# Minibinder variants against a bAvd-like domain-containing protein

The binder covers a largely helical surface of the target, a bAvd-like domain-containing protein from the Terrabacteria group. Tyrosines, leucines and isoleucines run along this surface, interspersed with acidic and basic side chains.

Target sequence: MKELSVIQKTYDCIKWYVPIIERLPKIHKFSLGDRIINQLYDLLEGLIKAKYAKNKLPQLESLNTELDILRYQTRMLLDFNKISVERYEYAIKLLDEIGIELGGWIKKQREREN

Starting binder sequence: SEAQREFRRANREFDEVLAHIKRLLRQHEEAVEALAHAHGGRRRELRRRIAELERQLNAAVRELHRLLDQAQRAYHEIVREAERQ

The two are predicted to dock like this:
Amino acid sequence: MKELSVIQKTYDCIKWYVPIIERLPKIHKFSLGDRIINQLYDLLEGLIKAKYAKNKLPQLESLNTELDILRYQTRMLLDFNKISVERYEYAIKLLDEIGIELGGWIKKQREREN
Amino acid sequence: SEAQREFRRANREFDEVLAHIKRLLRQHEEAVEALAHAHGGRRRELRRRIAELERQLNAAVRELHRLLDQAQRAYHEIVREAERQ
Repeated sequence: MKELSVIQKTYDCIKWYVPIIERLPKIHKFSLGDRIINQLYDLLEGLIKAKYAKNKLPQLESLNTELDILRYQTRMLLDFNKISVERYEYAIKLLDEIGIELGGWIKKQREREN
Repeated sequence: SEAQREFRRANREFDEVLAHIKRLLRQHEEAVEALAHAHGGRRRELRRRIAELERQLNAAVRELHRLLDQAQRAYHEIVREAERQ
């Protein structure tokens, strides 16, 4: 049985984004689209590495920055009329759900290190 | 097409490697927890086990990255094929 986890939420988020990015016109897909997909996979890899890192806190805090980049890039899709407002709002909901779990992890990690 | 088959294969392999990573992460967590209660030679054994799991995790993460690159190349070829009709 799969547990609900930030790693699984991130992979599910990737699976949601991919079809949207794949439907972009070629010119935008190989620029903004590729950047978004790479950013999502960097987030996934960072979360995996944080699970077994000895010094987790710097790694976890950098992942908050990566989430903010994804929010900005997703807003660009809206601003360039590549996704609907409804899809934009859902994308932000997915990123915020990851952010809540990441924030909880950071808080727990800080308590351990104090 | 060949590109479509390659794309699906890369994605299946990605899912398999991710499942493997989740198993390794569970084993790593268990070993770290066991280390907290261990003594003497058992501690040395657990440290060796943890180091081996970390090497396997690093290799698996590199494999995820390779599979991502493979899937992206296959997808770009699918798009190219669609443009030619």

The 85-residue binder lays two helices against the target. The first meets target Gln8, Tyr11 and Ile48, while the second runs from target Tyr52 past Tyr41 to Glu22. All structures and binding changes described here are computed, with no experimental measurement behind them.

## 1. Position 21

Tyrosine in place of binder Ile21 is predicted to impair binding severely. The isoleucine, on the first helix, rests against target Ile48, whereas the variant has no reliable placement on the target. A bulky ring may not fit this spot. The starting design stays.

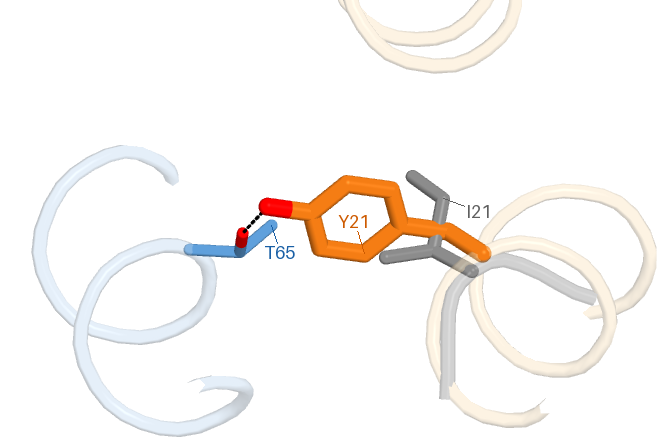
Tyrosine (orange) in place of binder Ile21 (gray), with target Thr65 (blue) and the old binder overlaid on the new pose. Each close-up shows one of several predicted models, with close polar atoms joined by dashes; only those that persist from model to model count as bonds in the text.

## 2. Positions 25 and 65

With isoleucine in place of binder Leu25 and asparagine in place of His65, predicted affinity is far lower. Leu25 lies against target Lys51 and Tyr52, and His65 only grazes target Glu45. The new complex is too uncertain to show which mutation is responsible, and neither is kept.

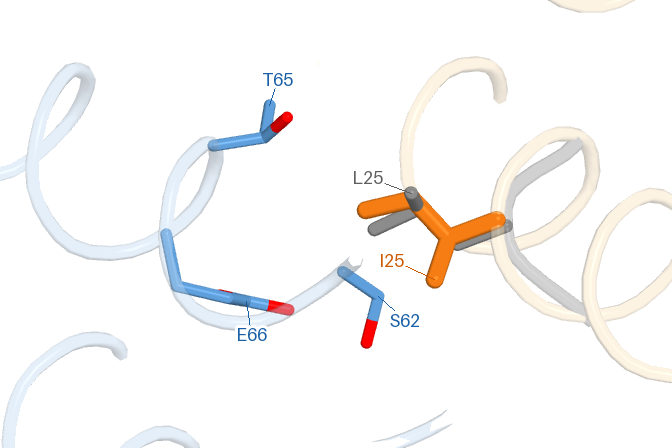
Isoleucine in place of binder Leu25, overlaid in the new pose with target Ser62, Thr65 and Glu66.

## 3. Positions 61 and 72

Alanine in place of binder Val61, with asparagine in place of Gln72, is predicted to be very damaging. On the second helix, Val61 contacts target Glu45 and Gln72 hydrogen-bonds to target Asn38. The shorter replacements may fail to reach, though the variant yields no dependable pose to check this. Both are dropped.

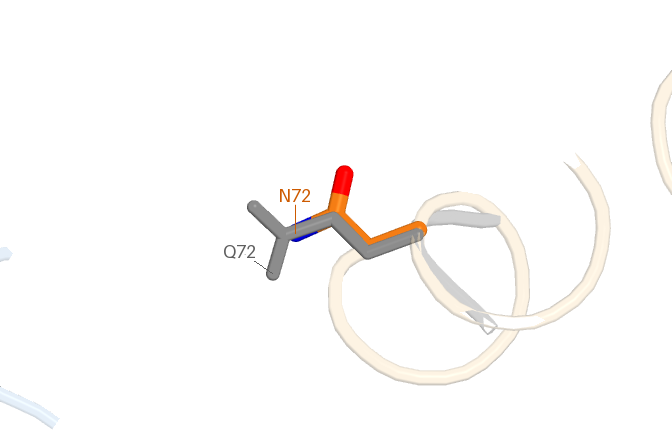
Asparagine in place of binder Gln72, with the old binder overlaid on the new pose.

## 4. Positions 54 and 57

With valine in place of binder Glu54 and phenylalanine in place of Leu57, predicted affinity decreases sharply. Both original residues lean on target Tyr52. Reshaping them may spoil the fit around that ring, but the new binding geometry is uncertain. The start remains the best design so far.

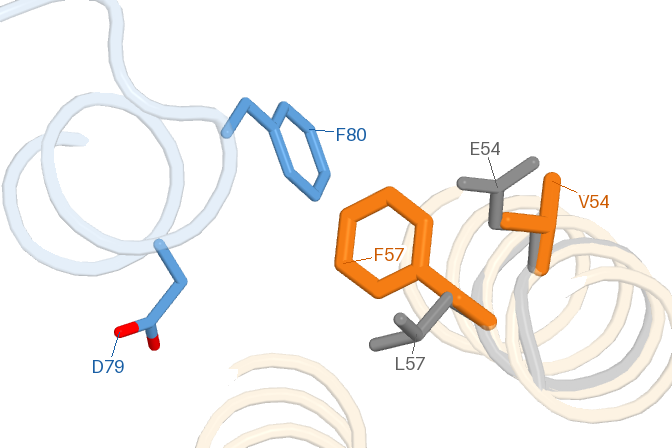
Valine in place of binder Glu54 and phenylalanine in place of Leu57, overlaid in the new pose with target Asp79 and Phe80.

## 5. Position 65

Arginine in place of binder His65 is predicted to improve binding greatly. Where histidine only skims target Glu45, arginine forms salt bridges with target Asp42 and Glu45, hydrogen-bonds to Asn38 and lies against Tyr41. Its length and positive charge appear to suit this acidic patch, outweighing losses such as the bond from binder Gln72 to target Asn38. Arg65 is carried forward.

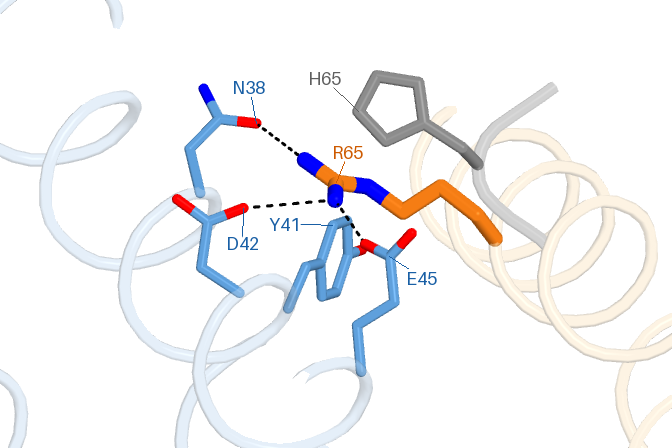
Arginine in place of binder His65, with target Asn38, Tyr41, Asp42 and Glu45.

## 6. Position 75

Leucine in place of binder Tyr75 is predicted to impair binding relative to the Arg65 design. Tyrosine, late in the second helix, covers target Pro19 and Glu22 and hydrogen-bonds to Arg23. Leucine retains only the Glu22 contact, suggesting that a smaller, purely nonpolar group is insufficient. Tyr75 stays.

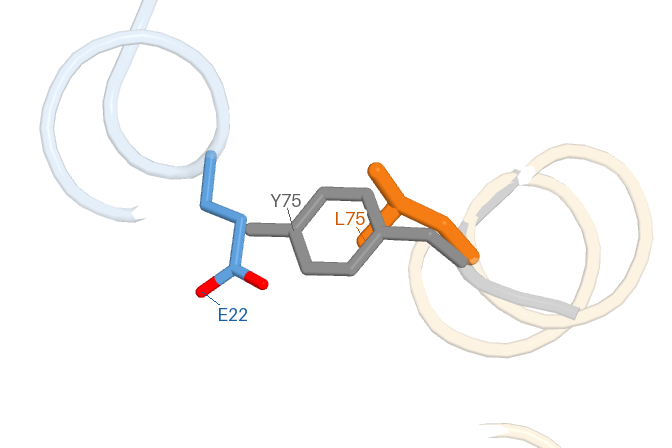
Leucine in place of binder Tyr75, overlaid in the new pose with target Glu22.

## 7. Positions 28 and 75

With asparagine in place of binder His28 and tryptophan in place of Tyr75, predicted affinity is much lower. His28 sits against target Tyr52, which asparagine hardly reaches. Tryptophan keeps target Glu22 but loses Pro19 and Arg23, and binder Gln72 loses its hydrogen bonds to target Glu22 and Tyr41. Either mutation could be responsible, and both are discarded.

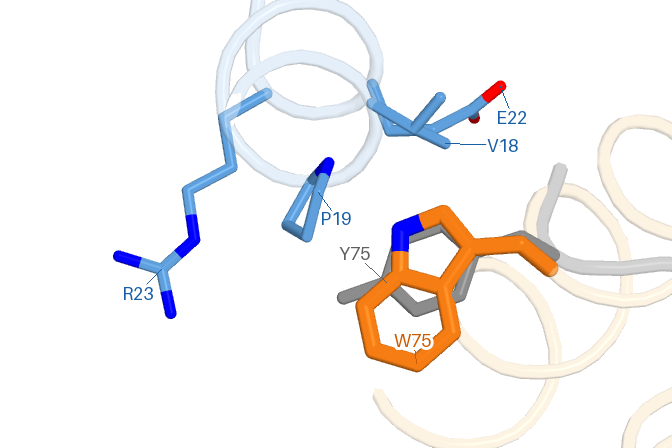
Tryptophan in place of binder Tyr75, with target Val18, Pro19, Glu22 and Arg23.

## 8. Position 75

Histidine in place of binder Tyr75 is predicted to be damaging. It contacts target Glu22 and Lys29 but, like leucine and tryptophan, gives up target Pro19 and the hydrogen bond to Arg23. Tyrosine's particular shape and hydroxyl may therefore matter more than aromatic character alone. The Arg65 design stands.

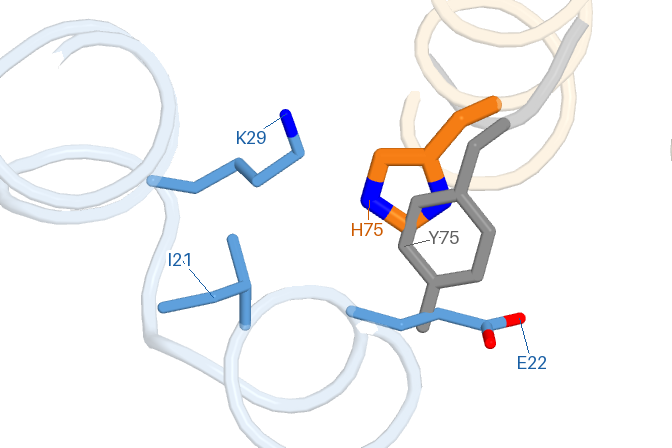
Histidine in place of binder Tyr75, overlaid in the new pose with target Ile21, Glu22 and Lys29.

## 9. Positions 26 and 69

With glutamate in place of binder Arg26 and valine in place of Asp69, predicted affinity increases. Position 26 only brushes target Met1 before and after. Valine settles against target Tyr41, which aspartate scarcely meets, and binder Leu68 gains contact with target Tyr11 and Ile14. A nonpolar neighbour for Tyr41 is a plausible cause, although this trial does not isolate it. Both mutations are kept.

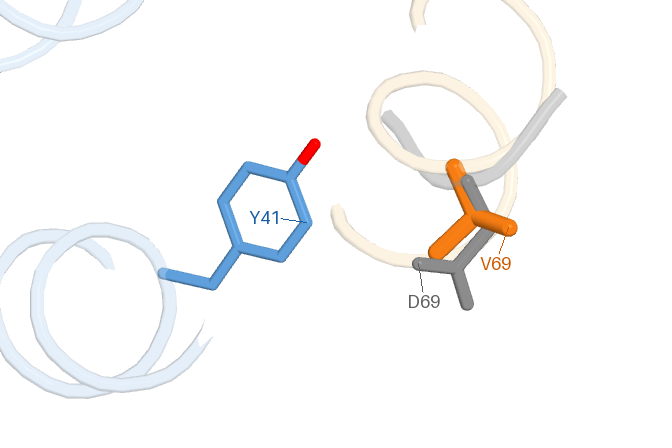
Valine in place of binder Asp69, with target Tyr41.

## 10. Positions 64 and 72

Glutamate in place of binder Leu64, with asparagine in place of Gln72, is predicted to impair binding. In the best design so far, Gln72 hydrogen-bonds to target Glu22 and Tyr41; asparagine, a carbon shorter, loses these bonds. Position 64 remains marginal but now brings a charge near nonpolar target Leu44. Either effect could contribute, and the pair is dropped.

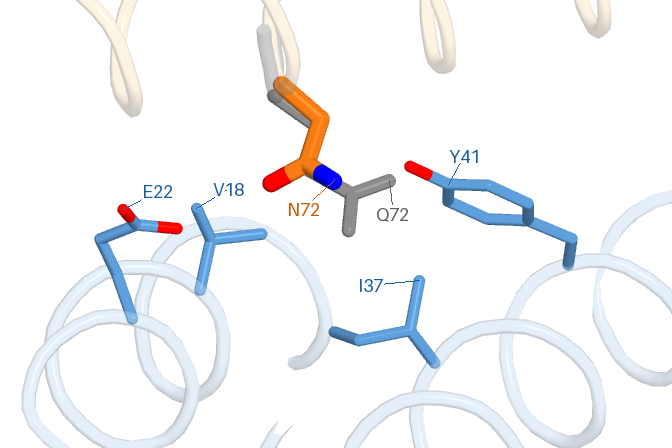
Asparagine in place of binder Gln72, with target Val18, Glu22, Ile37 and Tyr41.

## 11. Positions 14 and 76

Alanine in place of binder Phe14, with arginine in place of His76, is predicted to be advantageous. Histidine hydrogen-bonds to target Glu22 and touches Lys29, whereas arginine forms salt bridges with target Glu22 and Asp34 and rests on Phe30. Alanine loses target Leu44 but keeps Tyr11, and binder Asp15 gains polar bonds to target Tyr11 and Lys15. The benefit may come from either helix, and both mutations go forward.

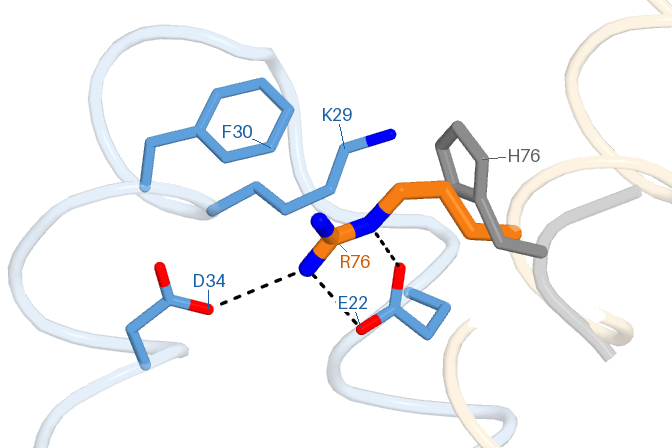
Arginine in place of binder His76, with target Glu22, Lys29, Phe30 and Asp34.

## 12. Positions 14 and 65

With valine in place of binder Ala14 and leucine in place of Arg65, predicted affinity decreases steeply. The variant cannot be placed with confidence. Leucine cannot reproduce arginine's salt bridges with target Asp42 and Glu45, a likely cost, though valine might also crowd target Tyr11, where alanine rests. Neither is retained.

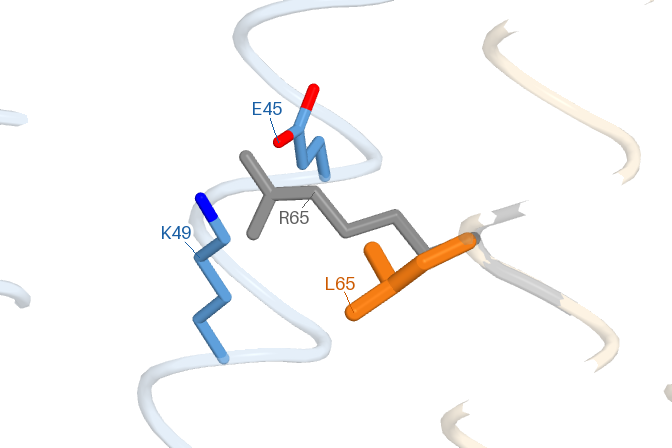
Leucine in place of binder Arg65, overlaid in the new pose with target Glu45 and Lys49.

## 13. Positions 22 and 61

Phenylalanine in place of binder Lys22, with leucine in place of Val61, is predicted to be tolerated, with little net change. Phenylalanine keeps target Leu4 and trades a hydrogen bond to Gln8 for contact with Ile7. Leucine extends from target Glu45 and Ile48 to Lys49 and Tyr52. Binder Leu25 and Glu26 lose target Leu4, perhaps offsetting the gains. The pair is not adopted.

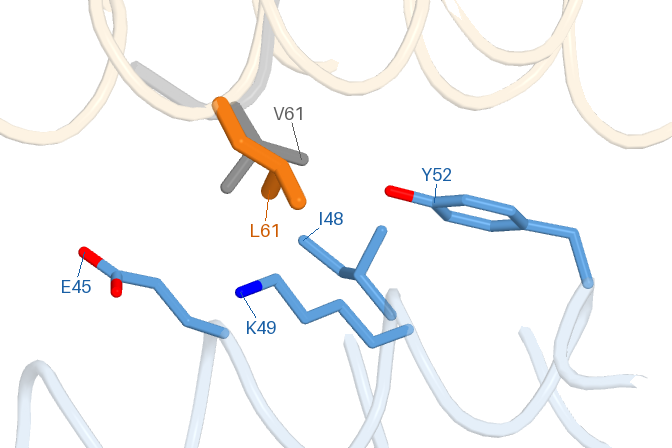
Leucine in place of binder Val61, with target Glu45, Ile48, Lys49 and Tyr52.

## 14. Positions 22 and 61

With phenylalanine in place of binder Lys22 and alanine in place of Val61, predicted affinity is essentially unchanged. Phenylalanine lies against target Leu4, Ile7 and Gln8 without lysine's hydrogen bond. Alanine loses valine's contacts, but binder Leu64 now meets target Tyr11 and Leu44, possibly compensating. Val61 seems dispensable in this background, though neither mutation is kept.

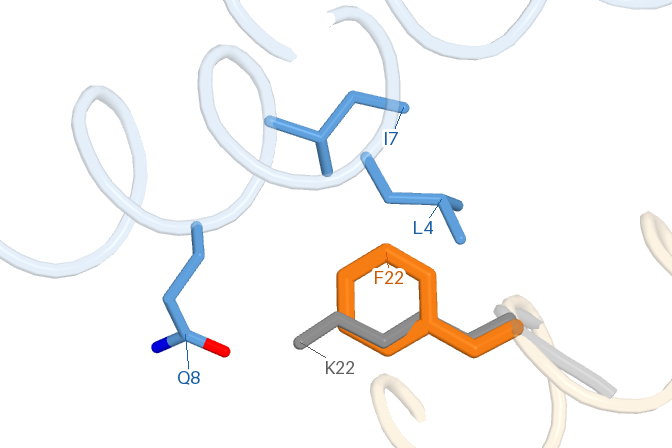
Phenylalanine in place of binder Lys22, with target Leu4, Ile7 and Gln8.

## 15. Positions 11 and 26

Glutamate in place of binder Asn11, with arginine in place of Glu26, is predicted to be roughly neutral. Glutamate engages target Lys15 more closely than asparagine does, while position 26 loses target Leu4. This hints that Val69 matters more than Glu26 in trial 9, unless the present mutations cancel out. The best design so far is unchanged.

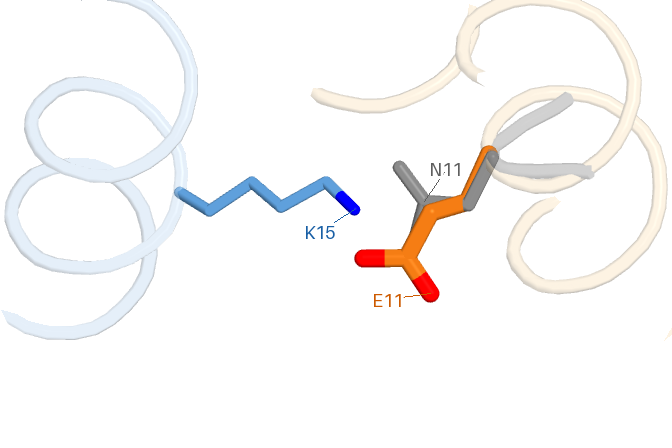
Glutamate in place of binder Asn11, with target Lys15.

## 16. Positions 21 and 61

With alanine in place of binder Ile21 and phenylalanine in place of Val61, predicted affinity is lower. Alanine no longer reaches target Ile48. Phenylalanine adds target Leu44 to valine's contacts, while binder Arg65 loses its packing against target Glu45. Extra bulk at 61 may fail to replace the isoleucine, or may itself interfere. Both are set aside.

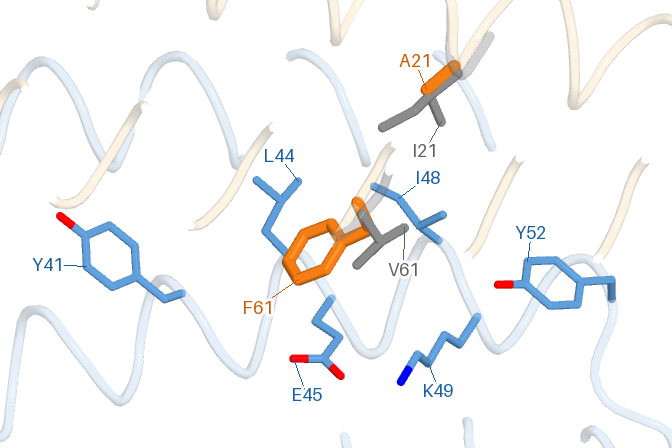
Alanine in place of binder Ile21 and phenylalanine in place of Val61, with target Tyr41, Leu44, Glu45, Ile48, Lys49 and Tyr52.

## The overall best design

The design from trial 11 ranks highest, with a confidently modelled interface and far higher predicted affinity than the start. It differs from the start by Ala14, Glu26, Arg65, Val69 and Arg76.

Final binder sequence: SEAQREFRRANREADEVLAHIKRLLEQHEEAVEALAHAHGGRRRELRRRIAELERQLNAAVRELRRLLVQAQRAYREIVREAERQ

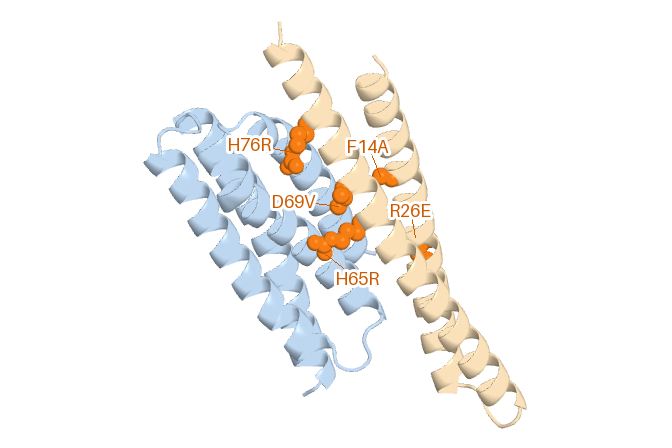
The whole final complex, with the target pale blue, the binder pale orange and side chains that differ from the start as orange spheres.

## What this target wants from a binder

The predictions favor long, positively charged side chains facing the target's acidic patches. The clearest case is binder Arg65, opposite target Asp42 and Glu45. Binder Arg76, opposite target Glu22 and Asp34, fits the pattern but is tested only in a pair. They also favor tyrosine at binder position 75, spanning target Pro19, Glu22 and Arg23, over leucine or histidine.

Paired mutations give more tentative support to nonpolar Val69 and hydrogen-bonding Gln72 on the binder beside target Tyr41, and to a small residue at binder position 14 beside target Tyr11. A medium aliphatic residue at binder position 21 appears to suit target Ile48, while binder positions 22 and 61 allow some variation.

The predictions argue against tyrosine at binder position 21 and, less directly, against removing the charge at 65, shortening 72, or disturbing binder Leu25, His28, Glu54 and Leu57 around target Lys51 and Tyr52.